# Side-chain changes in a minibinder against rat vitamin D-binding protein

The starting design was a helical, 67-residue minibinder, modelled lying against a largely hydrophobic surface on an albumin domain of rat vitamin D-binding protein.

Target: LLLLTTMSNRVCSQYAAYGKEKSRMSHLIKLAQKVPTANLEDVLPLAEDLTEILSRCCKSTSEDCMARELPEHTLKICGNLSKKNSKFEECCYETTPMGIFMCSYFMPTAEPLQLPAIKLPTSKDLCGQSATQAMDQYTFELSRRTQVPEVFLSKVLDTTLKTLRECCDTQDSVSCFSTQSPLMKR

Starting binder: MEKLEDYLTDDEFEELQRLIYIVLSREPDDDELSEEEAARKARRFAQALIELKELVQKVKDRKAAAQ

The two are predicted to dock like this:
Amino acid sequence: LLLLTTMSNRVCSQYAAYGKEKSRMSHLIKLAQKVPTANLEDVLPLAEDLTEILSRCCKSTSEDCMARELPEHTLKICGNLSKKNSKFEECCYETTPMGIFMCSYFMPTAEPLQLPAIKLPTSKDLCGQSATQAMDQYTFELSRRTQVPEVFLSKVLDTTLKTLRECCDTQDSVSCFSTQSPLMKR
Amino acid sequence: MEKLEDYLTDDEFEELQRLIYIVLSREPDDDELSEEEAARKARRFAQALIELKELVQKVKDRKAAAQ
Repeated sequence: LLLLTTMSNRVCSQYAAYGKEKSRMSHLIKLAQKVPTANLEDVLPLAEDLTEILSRCCKSTSEDCMARELPEHTLKICGNLSKKNSKFEECCYETTPMGIFMCSYFMPTAEPLQLPAIKLPTSKDLCGQSATQAMDQYTFELSRRTQVPEVFLSKVLDTTLKTLRECCDTQDSVSCFSTQSPLMKR
Repeated sequence: MEKLEDYLTDDEFEELQRLIYIVLSREPDDDELSEEEAARKARRFAQALIELKELVQKVKDRKAAAQ
């Protein structure tokens, strides 16, 4: 179908521009803003699953790659989110996997939740073995608390990751972070 | 300059980061805080949300005017 080809081209163009890791982060941000009431464990696997699908389908010459992958992906979308958000429940009434996926993908952001402050990640968290988990949690919490466009949040997170690379290699990473990062406690 | 984030100036990006910090770092209510102090923190949080929306809209308007 024209719809399948158009959608595949759209998602693969973004994937090619971003790369795998930035695509994963972008999908996490967007899901967190669409369903801020969900938990990280509801949305992170969906962002990861979509990114793996794109890593396979966007380098494939088969135009029906997405059509083969979407049924299982959309079952995960509906299994994780339909009970958490009525708009996702409505998406899951679409009659085809592509219909469900498009409904989810183009869903507008919701009103952000007014939640208690998070404990901001420390330099220890961000420089340690669980840095990816800390960044995913931070990204999720940042995203669901604001309606800032994904592209702005992605730029903020890129800056945070750059600070990580610069500061984690220093002997005094705490001082480096407090000086370099406006998003860390000063 | 074709994408929305390309219209975000360096000063606006620094302001964005500052405002996000205020939104994320709203400390949990402390039993030691007076009602007046808690109200002041809530107003600062609410103002930061307003300023974030205004900053985002300003950048969107700049992009629209350039197209």

Binder residues L4, E5 and L8 in the N-terminal loop, with V56 and V59 in helix 3, gathered around target F152. Helix 1 laid F13, L16, I20 and L24 across a surface including target V156, V148 and L142, and the next loop made a backbone hydrogen bond to target A117.

All structures and effects here were computed, and none was confirmed by experiment. Each step mutated the incumbent, the best binder so far, and was judged against it.

## Step 1: Y21->Q

Put simply, Y21->Q left predicted binding about where it was. In helix 1, the tyrosine had rested against target L120, L183, M184 and K185. Glutamine instead met target R186 and hydrogen-bonded to its backbone, perhaps an even trade. The start remained the incumbent.

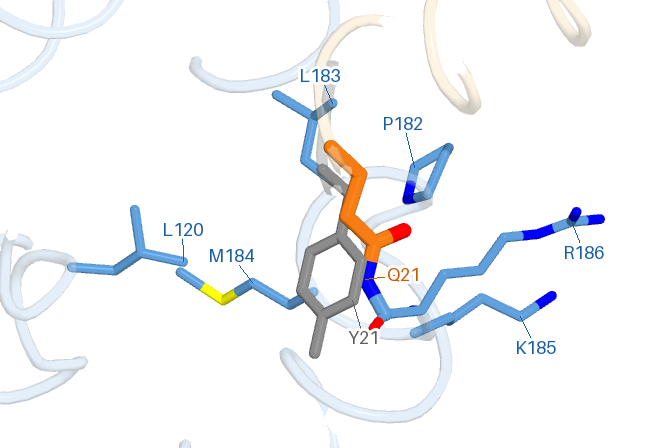
Y21->Q, with the old side chain gray, the new one orange, and target residues including L120, L183 and R186 blue. These views use one predicted model apiece and draw its polar contacts as dashes; the discussion ignores those that don't recur across predictions.

## Step 2: K60->R

With K60->R applied, modelled binding persisted essentially unchanged. This helix 3 lysine had no steady partner, and arginine only grazed target P149, consistent with a conservative swap at the rim. It was not kept.

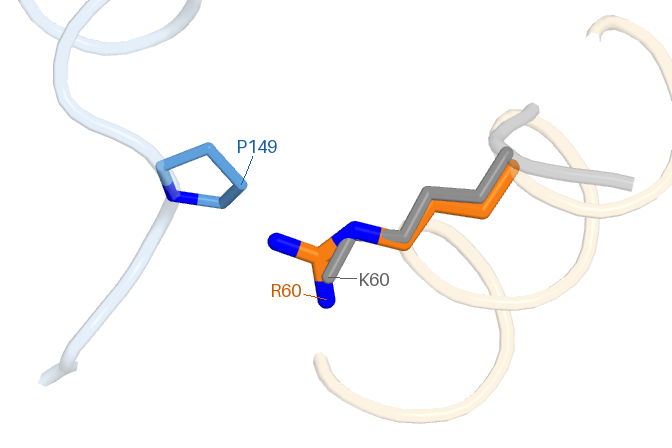
K60->R beside target P149.

## Step 3: E5->I

The E5->I form was predicted to grip the target slightly more tightly, and became the incumbent. Isoleucine kept the glutamate's contacts with target V151 and F152 and added K155. A nonpolar side chain probably suited this patch, where even lysine offers a hydrocarbon stem.

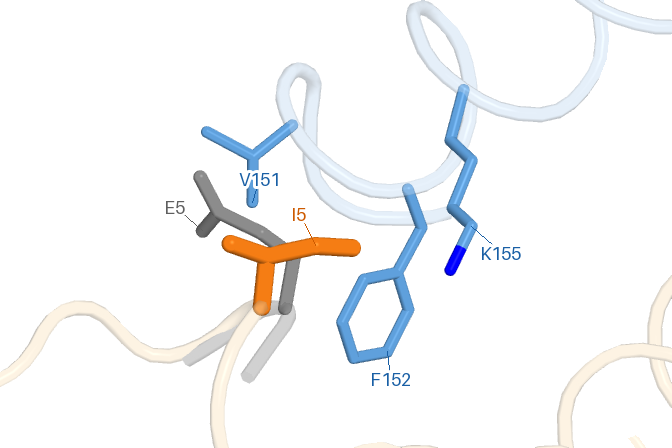
E5->I with target V151, F152 and K155.

## Step 4: I5->W

The computed verdict on I5->W was greatly reduced binding. Isoleucine had fitted against target V151, F152 and K155, whereas the tryptophan variant could not be placed reliably. The indole may have been too bulky, and I5 stayed.

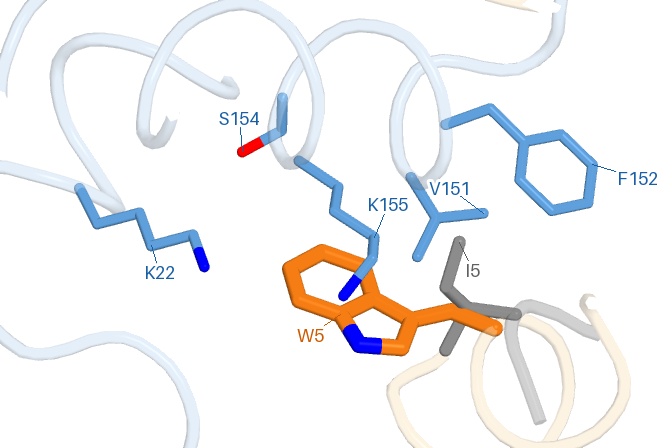
I5->W with target V151, F152, S154 and K155.

## Step 5: L16->S + Y21->L + V59->I

In short, L16->S + Y21->L + V59->I made the modelled binder stick far less tightly, and was dropped. Binder L16 had touched target V148, F152 and V156, while Y21 met target L183 and M184, and V59 met target F152. No trustworthy pose remained. I suspect the small, polar serine in a hydrophobic seat, but no mutation was isolated.

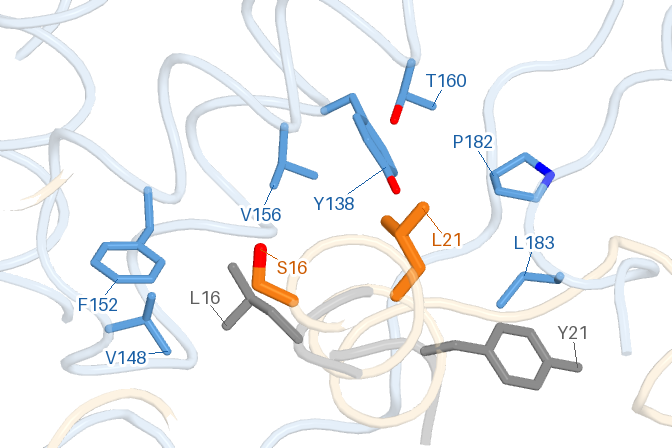
Y21->L and L16->S with target residues including V148, F152, V156 and L183.

## Step 6: L8->I + R26->K + L52->I

With L8->I + R26->K + L52->I, predicted binding weakened, so the incumbent stood. Binder I8 still met target F152. In the loop after helix 1, K26 traded a hydrogen bond to target Q114 for contact with A117 and a backbone bond to I118. Binder I52 only brushed target V148, where leucine had been well seated. That loosening might explain the loss, though the three effects were entangled.

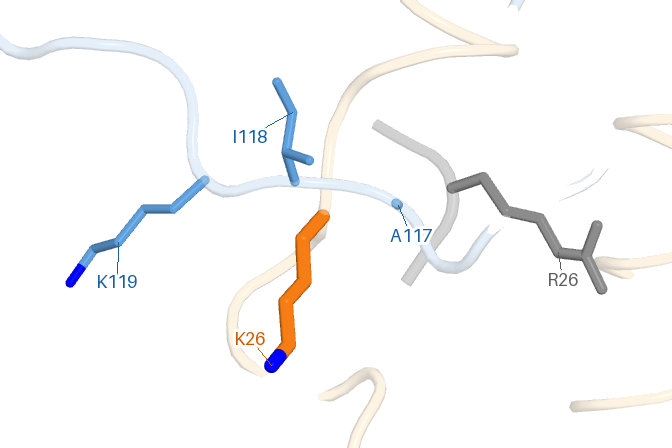
R26->K near target A117, I118 and K119, with the old binder laid onto the new pose.

## Step 7: L24->M

The L24->M form held the target less tightly in the prediction, and was set aside. This helix 1 position kept its backbone hydrogen bond to target I118 and its contact with L142, but its packing shifted from target I118 to R145 and T146. Branched leucine may have filled the site better than flexible methionine.

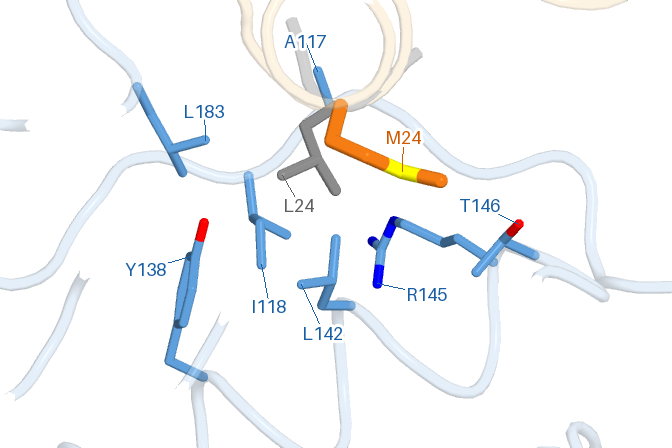
L24->M with target residues including I118, L142, R145 and T146.

## Step 8: R26->M

For R26->M, the predicted verdict was roughly unchanged binding. Methionine lay against target Q114 instead of hydrogen-bonding to it, and its backbone bonded to target A117. The charge seemed dispensable, but with nothing gained, R26 stayed.

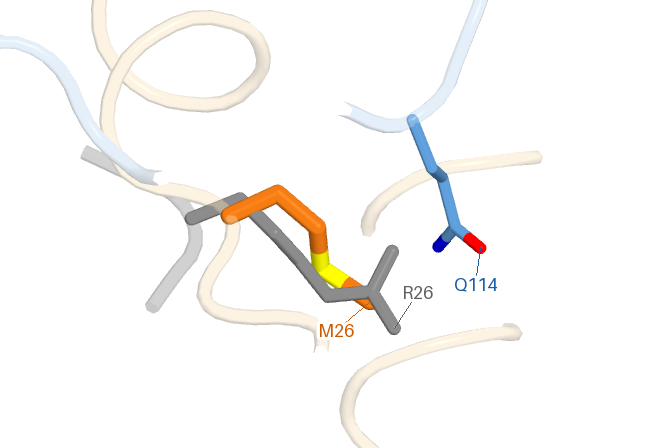
R26->M beside target Q114.

## Step 9: L8->Y

Put simply, L8->Y was predicted to make the binder stick far less tightly. Leucine had leaned on target F152, and with tyrosine no dependable arrangement emerged. A larger ring with a polar hydroxyl probably did not fit this cluster. The mutation was discarded.

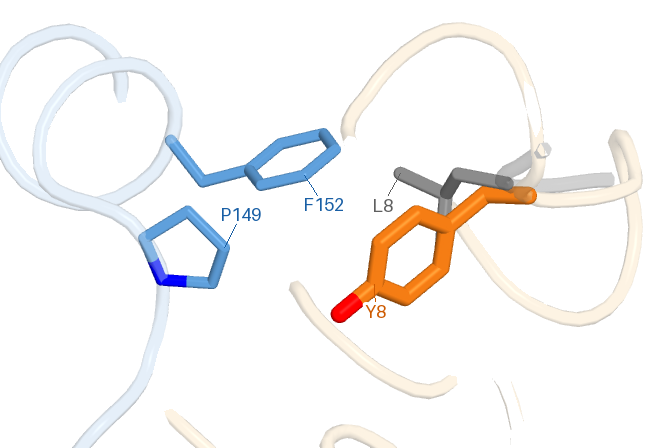
L8->Y near target P149 and F152, with the old binder laid onto the new pose.

## Step 10: F13->D + Q17->Y + I20->F

When F13->D + Q17->Y + I20->F was applied, computed binding weakened sharply, and the incumbent held. Binder F13 had covered target K155 and V156, while Q17 and I20 lightly touched the surface around target V156 and L183. The variant had no reliable placement. Swapping a ring for a charge, or crowding helix 1 with new aromatics, could each have contributed.

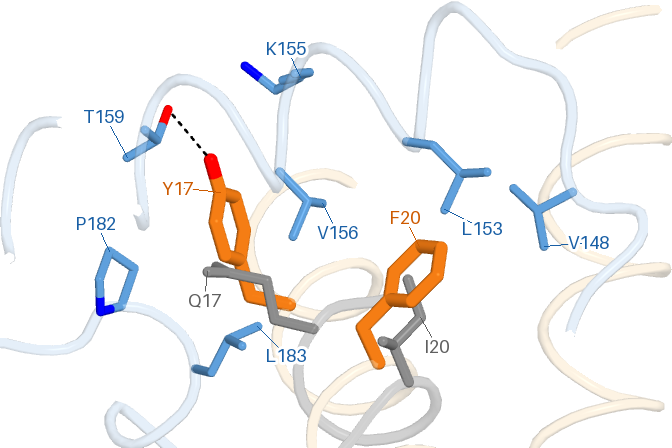
Q17->Y and I20->F with target residues including L153, V156, P182 and L183.

## Step 11: I5->F

The I5->F form was modelled as gripping far less tightly, and was rejected. Phenylalanine still reached target F152 and K155 but lost V151, and binder L24 lost its packing against target I118. These shifts seem modest for so large a drop, but together with tryptophan they suggested that position 5 disfavored aromatic bulk.

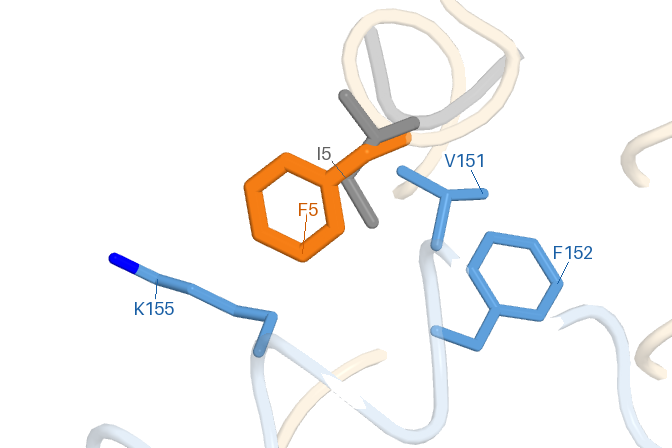
I5->F with target V151, F152 and K155.

## Step 12: L52->I

The verdict on L52->I was reduced predicted binding, so leucine stayed. As in step 6, isoleucine in helix 3 scarcely reached target V148. Branching nearer the backbone apparently spoiled the fit, and this mutation could have accounted for that earlier loss.

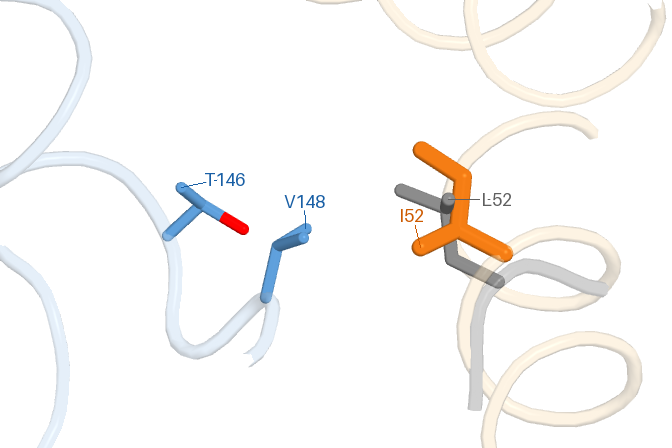
L52->I with target T146 and V148.

## Step 13: L8->I + Y21->H + S25->A

In short, L8->I + Y21->H + S25->A left the modelled binder sticking about as before, and was not kept. Binder I8 retained target F152, and H21 exchanged target L183 and M184 for a hydrogen bond to R186. In the loop, A25 settled against target L120, where serine had only skimmed target A117. Small gains and losses may have cancelled.

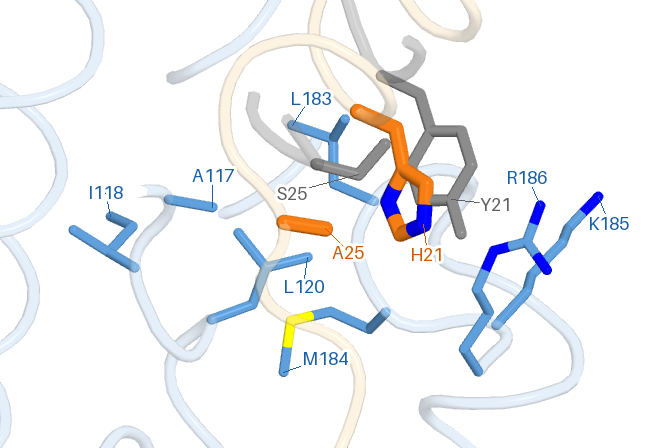
Y21->H and S25->A with target residues including A117, L120, L183 and R186.

## Step 14: L8->I + S25->A + F45->R

With L8->I + S25->A + F45->R, predicted binding strengthened greatly, and all three entered the incumbent. Again binder I8 met target F152 and A25 met target L120. In helix 3, F45 had lacked a steady partner in the incumbent, whereas arginine reached target A117. Binder I20 also gained target L183, and L52 gained target T146.

Compared with step 13, this variant both carried R45 and kept Y21, so arginine cannot take sole credit. Its long, polar side chain may have suited the interface edge, though no salt bridge appeared.

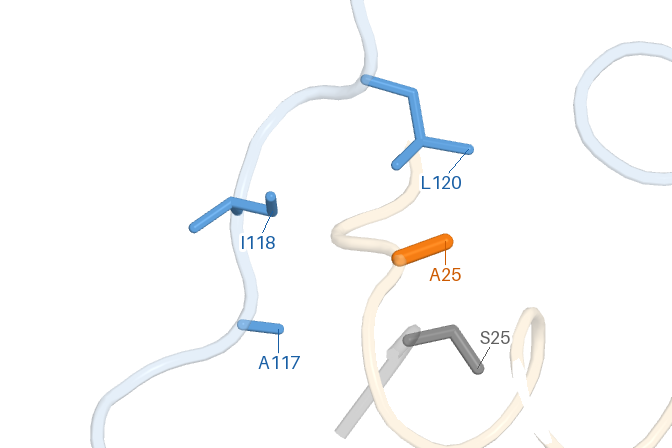
S25->A with target A117, I118 and L120.

## Step 15: F13->R + R26->Y + L52->V

The F13->R + R26->Y + L52->V form had a far weaker computed grip, and was dropped. Binder F13 had engaged target K155 and V156, R26 target A117 and I118, and L52 target T146 and V148. No convincing complex was found afterwards. Arginine near target K155 might have been repelled, and valine might have been too short, but neither was tested alone.

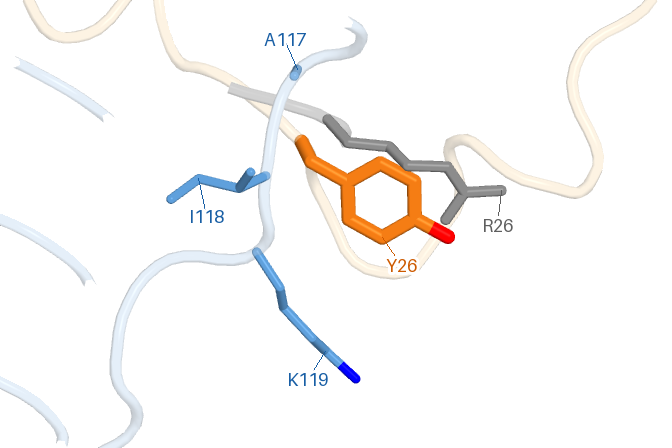
R26->Y with target A117, I118 and K119.

## Step 16: E2->P

The predicted verdict on E2->P was slightly improved binding, making it the incumbent. Neither residue steadily touched the target, and binder I20 lost target L183, so the contacts did not explain the gain. Proline may have stiffened the N-terminal loop.

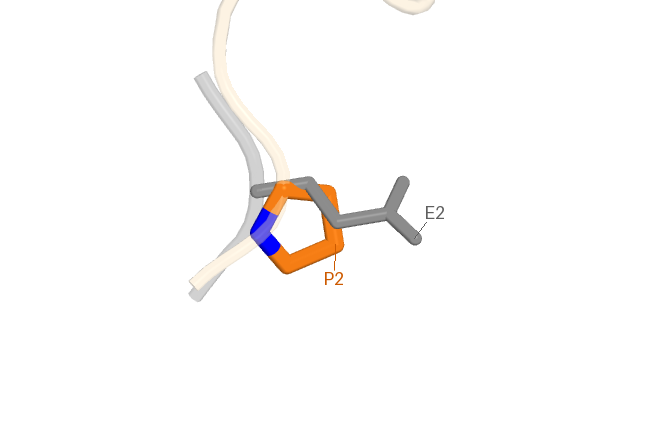
E2->P, with no target residue close enough to be drawn.

## The final design and what the target wants

The best design carried E2->P + E5->I + L8->I + S25->A + F45->R. It was predicted to bind far better than the start, with a confidently modelled interface.

Final binder: MPKLIDYITDDEFEELQRLIYIVLAREPDDDELSEEEAARKARRRAQALIELKELVQKVKDRKAAAQ

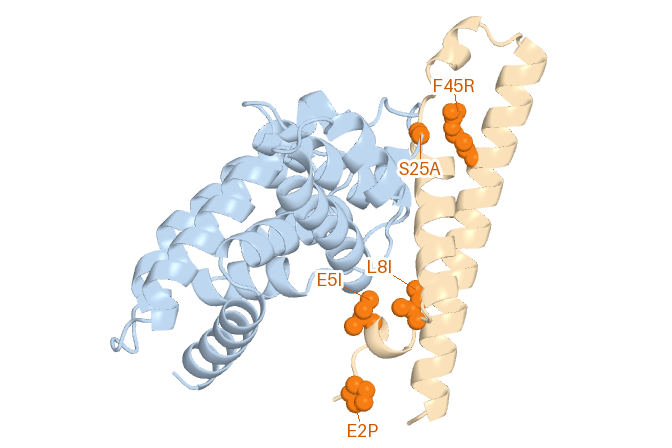
The final complex, target pale blue and binder pale orange, with side chains that differ from the start as orange spheres.

The predictions favored an aliphatic collar around target F152, made of binder L4, I5, I8, L16, V56 and V59. Beside it, the best design kept F13 against target K155 and V156, and I20 against target L142. Shape mattered as well as hydrophobicity: leucine beat methionine at binder position 24, and beat isoleucine at 52, over target V148.

Along the target's A117 to L120 loop, the favored arrangement combined backbone hydrogen bonds with a small A25 and a long R45, whose benefit was seen only together with I8. Binder positions 21, 26 and 60 tolerated some substitution, and proline helped slightly at 2. The predictions argued against aromatics at 5 and tyrosine at 8 and, less certainly because those mutations came in groups, against charge at 13 or a small polar residue at 16.